Researcher: The target is the biofilm development protein YmgB/AriR from Cyanophyceae: MRTSPNQSNLTISQIVERIVSSGKLARREHLMLTSAILSDDKISEEERYQINRVFDYLQTGRLKFVD

The starting antibody Fv, numbered sequentially along each chain, is: VH: EVQLVESGGGLVQPGGSLRLSCAASGFTFSNYGMNWVRQAPGKGLEWVGQIGNKDFDYTTHYAESVKGRFTISRDDSKNSLYLQMNSLKTEDTAVYYCARDYGLGGGLLYWGQGTTVTVSS VL: DIVMTQTPLSLSVTPGQPASISCKSSQSLESSYGISYLNWVLQKPGQSPQRLIYEASRRDSGVPDRFSGSGSGTDFTLKISRVEAEDVGVYYCMQDLDGITFGQGTKLEIK

Modeller: All structures and outcomes here come from computed predictions of the interface, not from measurements.

Researcher: What does light Y37I+D96W do?

Modeller: It comes out far behind the start in the prediction. Light Y37 hydrogen-bonds to target D56 and lies against R62, while light D96 makes a backbone hydrogen bond with that arginine. The candidate has no reliable binding pose, so either substitution could be responsible.

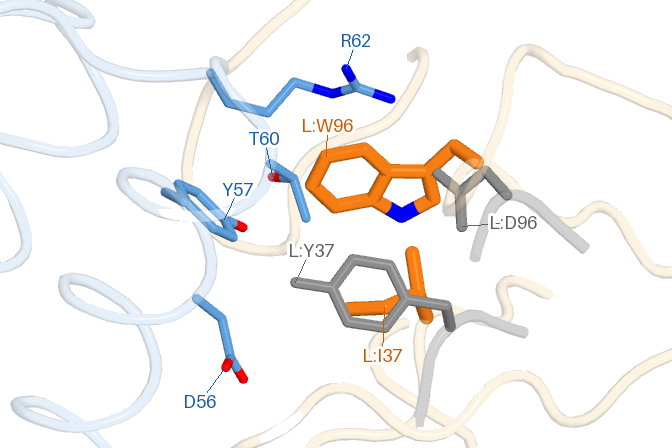
Light Y37I+D96W near target D56, Y57, T60 and R62, with old side chains gray, new ones orange and target residues blue. Here and below, any dashes link polar atoms that lie close in one sampled model; the discussion ignores those that don't recur across predictions.

Researcher: And heavy F56A+G105E with light S31R?

Modeller: Predicted affinity rises, making this the working design. Heavy A56 loses the phenylalanine's contact with target G61, heavy E105 grazes target R53, and light R31 gives up the serine's hydrogen bond to target D56. The benefit may lie elsewhere: hydrogen bonds appear from heavy L104, light S32 and light Y33 to target R53, Q59 and D56, respectively.

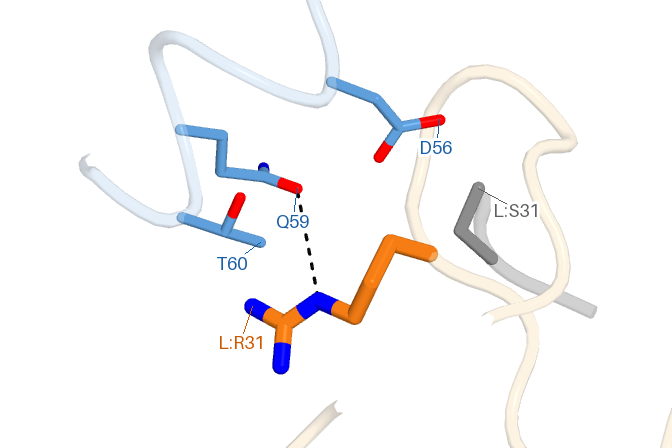
Light S31R beside target D56, Q59 and T60.

Researcher: What about adding heavy L104A and light R31H?

Modeller: The modelled interface improves, and both carry forward. Heavy A104 keeps the leucine's contact with target V20, though not with S21 or R53. Light H31 hydrogen-bonds to target D56 and nestles against D56, Q59 and T60, which arginine only brushes. The compact polar ring probably fits better, but its contribution isn't isolated.

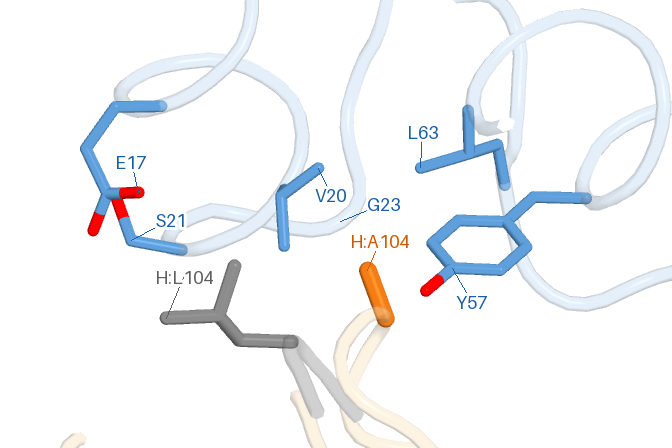
Heavy L104A among target V20, S21, Y57 and L63.

Researcher: How does heavy N31T with light S32Y+G34H fare?

Modeller: It underperforms badly in silico. Heavy position 31 has no stable target contact either way. Light Y32 gains contact with target D56 and Q59, but light H34 loses glycine's backbone hydrogen bond to D56, and light H31 loses its bond there too. Larger side chains may distort this loop.

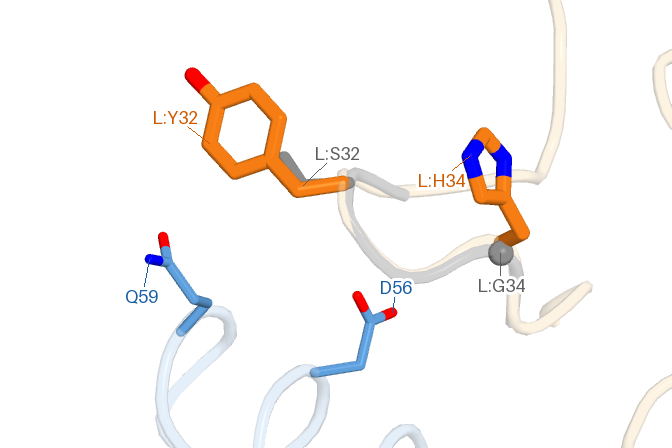
Light S32Y+G34H beside target D56 and Q59.

Researcher: Heavy A104V with light Y37R?

Modeller: Predicted affinity falls steeply, and no dependable pose emerges. In the working design, heavy A104 touches target V20, and light Y37 rests against target Y57, T60 and R62. Arginine would replace that ring with a positive charge near target R62, a plausible problem, although the valine may contribute.

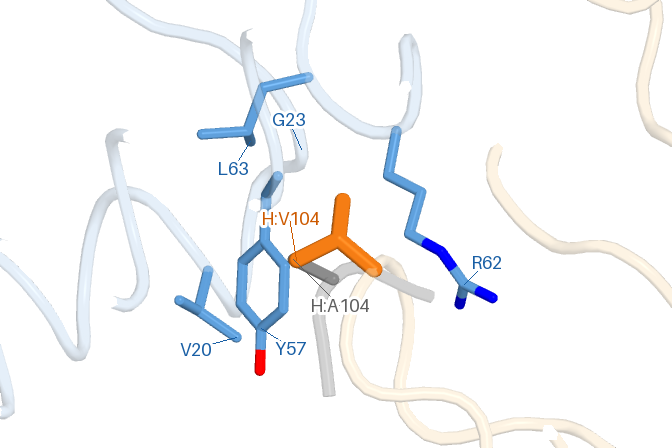
Heavy A104V among target V20, Y57, R62 and L63.

Researcher: What happens with light G34E+R58L?

Modeller: The modelled interface deteriorates sharply. Light E34 loses the backbone hydrogen bond to target D56, as does neighbouring light I35. Light L58 still leans on target Y49 but cannot keep arginine's salt bridge to E46. Both polar losses could matter.

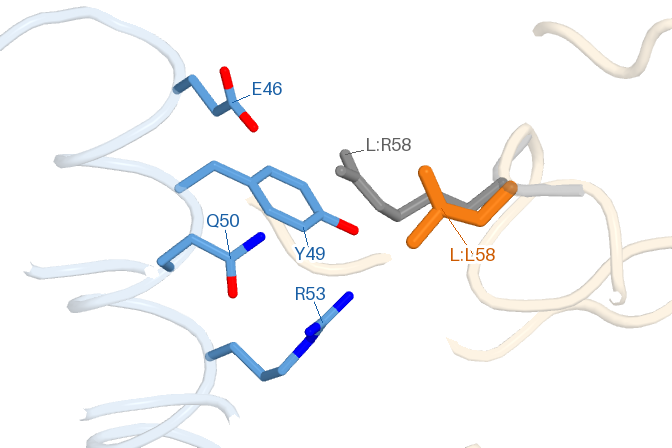
Light R58L near target E46, Y49 and R53.

Researcher: And heavy A56F+E105G, restoring the starting residues there?

Modeller: This comes out ahead in the prediction and becomes the working design. Unlike alanine, heavy F56 reaches target R62 and K64, whose long side chains offer a ring surface to lie on. Heavy position 105 stays marginal, but heavy Y102 gains a hydrogen bond to target E17 and contact with V20. Glycine's flexibility may help that loop settle.

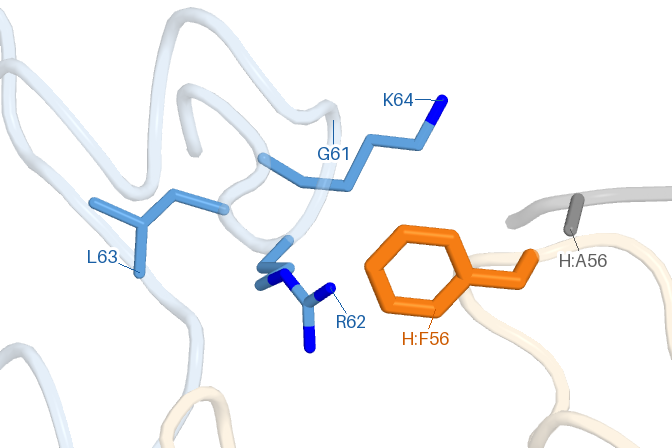
Heavy A56F beside target G61, R62, L63 and K64.

Researcher: What of heavy A104V+L109A with light H31S?

Modeller: It underperforms in silico. Heavy A104 now sits among target V20, Y57, R62 and L63, bonding backbone to backbone with V20; valine keeps only the V20 packing. Heavy Y102 also loses target E17 and V20, suggesting that the branched side chain displaces the loop. Light S31 hydrogen-bonds to target D56, while heavy position 109 has no lasting contact before or after.

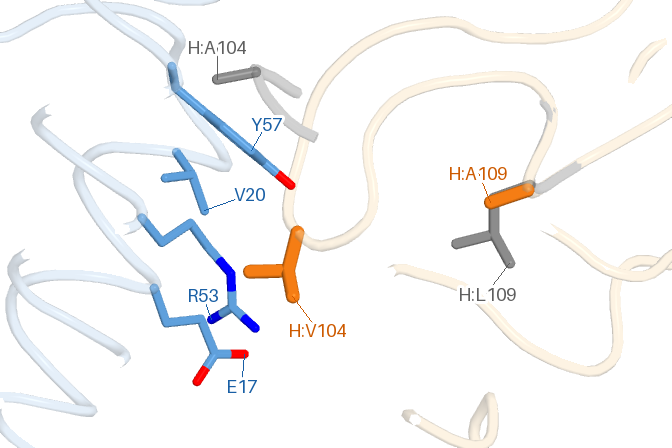
Heavy A104V+L109A near target E17, V20, R53 and Y57, with the old binder laid onto the new pose.

Researcher: Heavy D55E with light Y37R?

Modeller: The candidate lands far behind in the prediction and cannot be placed reliably. Heavy D55 forms a salt bridge with target K24, and light Y37 hydrogen-bonds to target D56 and T60. Glutamate preserves the charge, so suspicion falls more on losing the tyrosine.

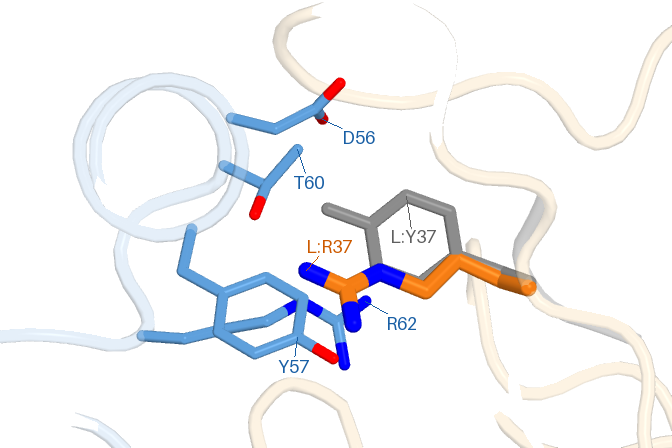
Light Y37R laid onto the earlier pose, near target D56, Y57, T60 and R62.

Researcher: How about heavy L108I with light H31S?

Modeller: Predicted affinity is essentially unchanged, so the working design stays. Heavy position 108 makes no consistent contact with either side chain. Light S31 trades histidine's packing against target D56 and T60 for a hydrogen bond to D56, while heavy A104 loses its bond to target V20 and contact with R62. Serine seems a workable alternative here.

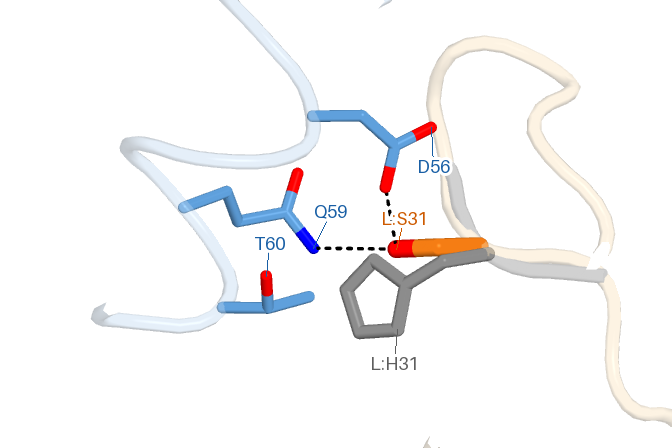
Light H31S beside target D56, Q59 and T60.

Researcher: What does light Y33W+L97W give?

Modeller: A large fall in predicted affinity. Light W33 still covers target N52, F55 and D56, but lacks tyrosine's Q59 contact and backbone hydrogen bond to D56. Light W97 keeps the backbone bond to target R62 and adds contact with T60. The extra bulk apparently doesn't compensate.

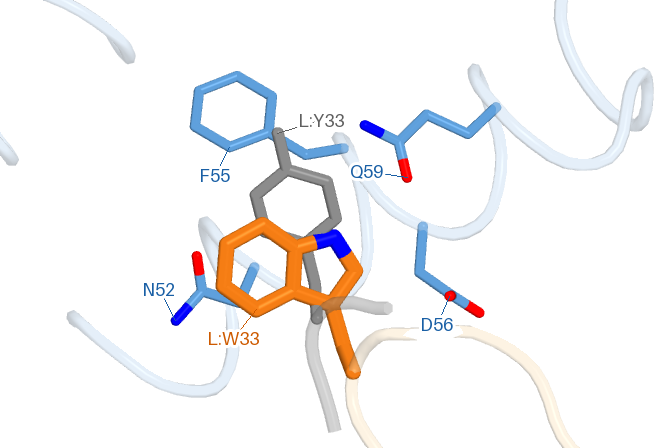
Light Y33W against target N52, F55, D56 and Q59.

Researcher: And light H31D+R58N+D96N?

Modeller: It underperforms severely in silico, with no trustworthy pose. Light D31 would put a negative charge where histidine meets target D56, and light N58 removes the charge paired with target E46. Light D96 bonds to target R62 through backbone, so its substitution is harder to interpret.

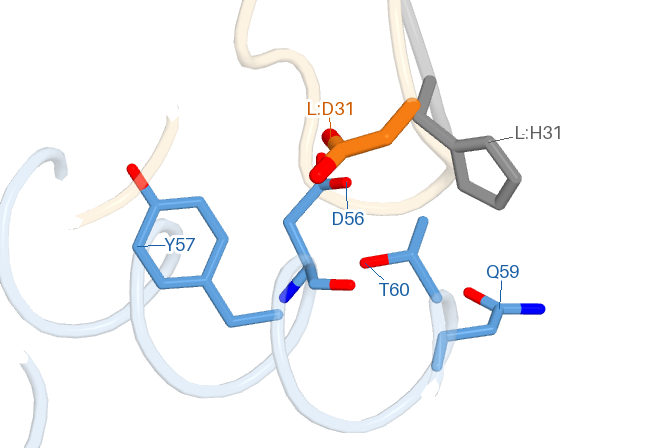
Light H31D laid onto the earlier pose, near target D56, Q59 and T60.

Researcher: Light Y33M+E55D?

Modeller: The modelled interface deteriorates greatly. Light M33 keeps tyrosine's contacts except target Q59. Light D55 retains the hydrogen bonds to target Y49 and Y57 and the salt bridge to R53, but loses glutamate's packing against R53. Heavy F56 and light L97 also lose interactions with target R62. Shape and reach may matter even when the chemistry is similar.

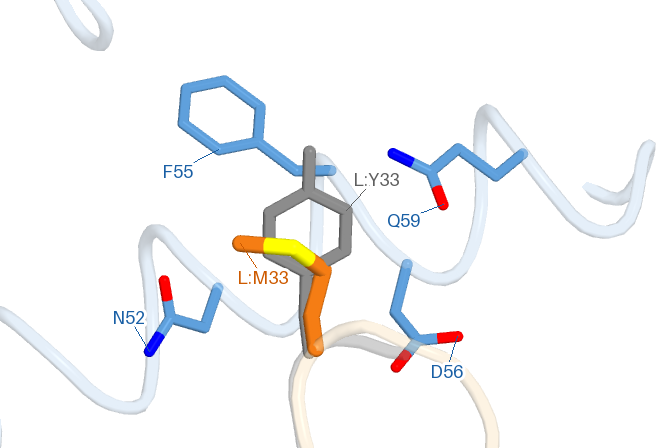
Light Y33M against target N52, F55, D56 and Q59.

Researcher: What about heavy D55R with light Y33R+D96G?

Modeller: The prediction puts it far behind, with its placement unresolved. Heavy R55 reverses the charge facing target K24, light R33 removes the ring lying on target F55, and light G96 could loosen the backbone by target R62. Any of these might contribute.

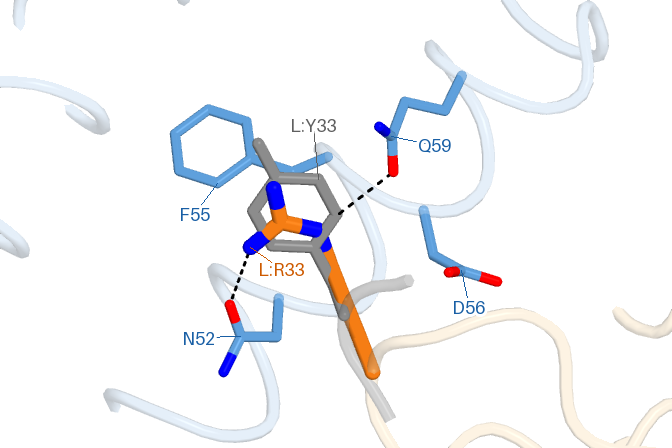
Light Y33R near target N52, F55, D56 and Q59.

Researcher: How does light H31D+S32D+R58N do?

Modeller: Predicted affinity drops sharply, and no credible pose remains. Light H31 and S32 contact target D56 and Q59, respectively, so the aspartates would crowd negative charge near D56. Repulsion there may compound the removal of light R58's salt bridge to target E46.

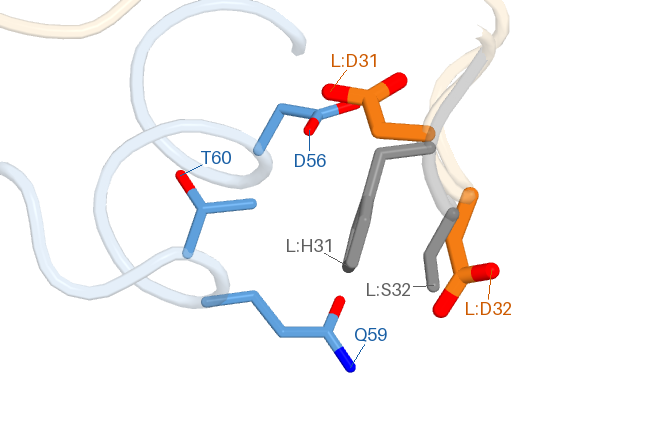
Light H31D+S32D laid onto the earlier pose, beside target D56, Q59 and T60.

Researcher: Heavy D55W with light Y33E?

Modeller: This greatly underperforms in silico and has no reliable placement. Heavy W55 cannot form aspartate's salt bridge with target K24. Light E33 replaces a broad ring with another acid near target D56, probably a poor match.

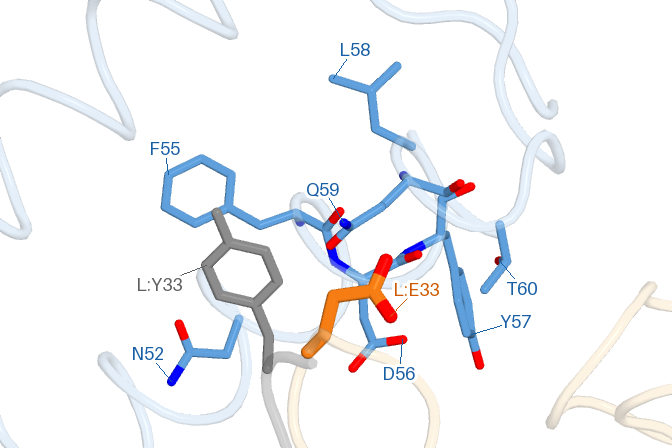
Light Y33E laid onto the earlier pose, near target N52, F55, D56 and Q59.

Researcher: And light G34L+E55A+R58K?

Modeller: It comes out far behind in the prediction. Light L34 loses the backbone hydrogen bond to target D56, and light A55 merely grazes target Y49, giving up glutamate's bonds to Y49, R53 and Y57. Light K58 preserves the interactions with target E46 and Y49, so the other substitutions are likelier causes.

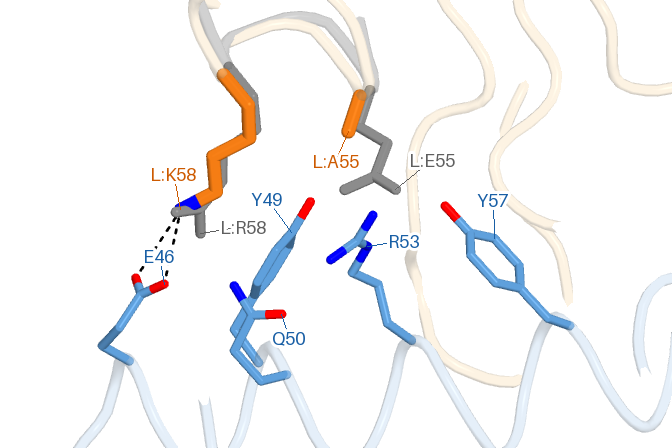
Light E55A+R58K near target E46, Y49, R53 and Y57.

Researcher: Which design is best overall?

Modeller: The working design after heavy A56F+E105G. It differs from the start only by heavy L104A and light S31H, yet comes out far ahead in the prediction, with a confidently modelled interface: VH: EVQLVESGGGLVQPGGSLRLSCAASGFTFSNYGMNWVRQAPGKGLEWVGQIGNKDFDYTTHYAESVKGRFTISRDDSKNSLYLQMNSLKTEDTAVYYCARDYGAGGGLLYWGQGTTVTVSS VL: DIVMTQTPLSLSVTPGQPASISCKSSQSLEHSYGISYLNWVLQKPGQSPQRLIYEASRRDSGVPDRFSGSGSGTDFTLKISRVEAEDVGVYYCMQDLDGITFGQGTKLEIK

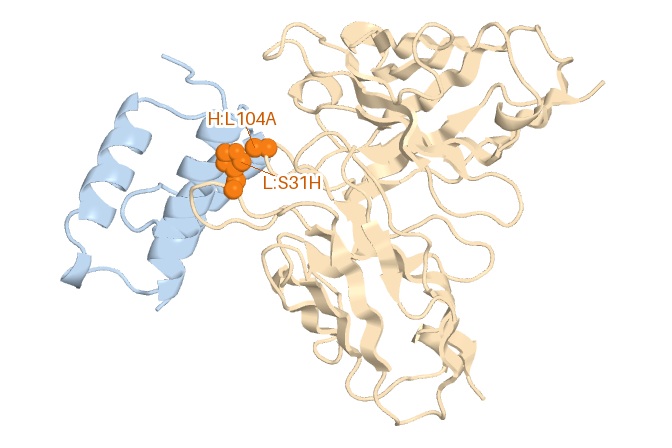
The final complex, with the target pale blue, the binder pale orange and side chains differing from the start as orange spheres.

Researcher: What does this target want from a binder?

Modeller: The predictions favor surrounding target D56 with hydrogen bonds and close packing: histidine or serine at light 31, tyrosines at light 33 and 37, and glycine at light 34. They also favor complementary charges, with light E55 facing target R53, light R58 facing target E46, and heavy D55 facing target K24. Small heavy A104 suits the patch around target V20, alongside heavy Y102 and flexible G105, while aromatic heavy F56 covers target R62 and K64.

Since the substitutions come in groups, these individual preferences are inferences. They argue against acids near target D56, larger residues at light 34 or heavy 104, replacing light Y33 or Y37, and breaking the salt bridges.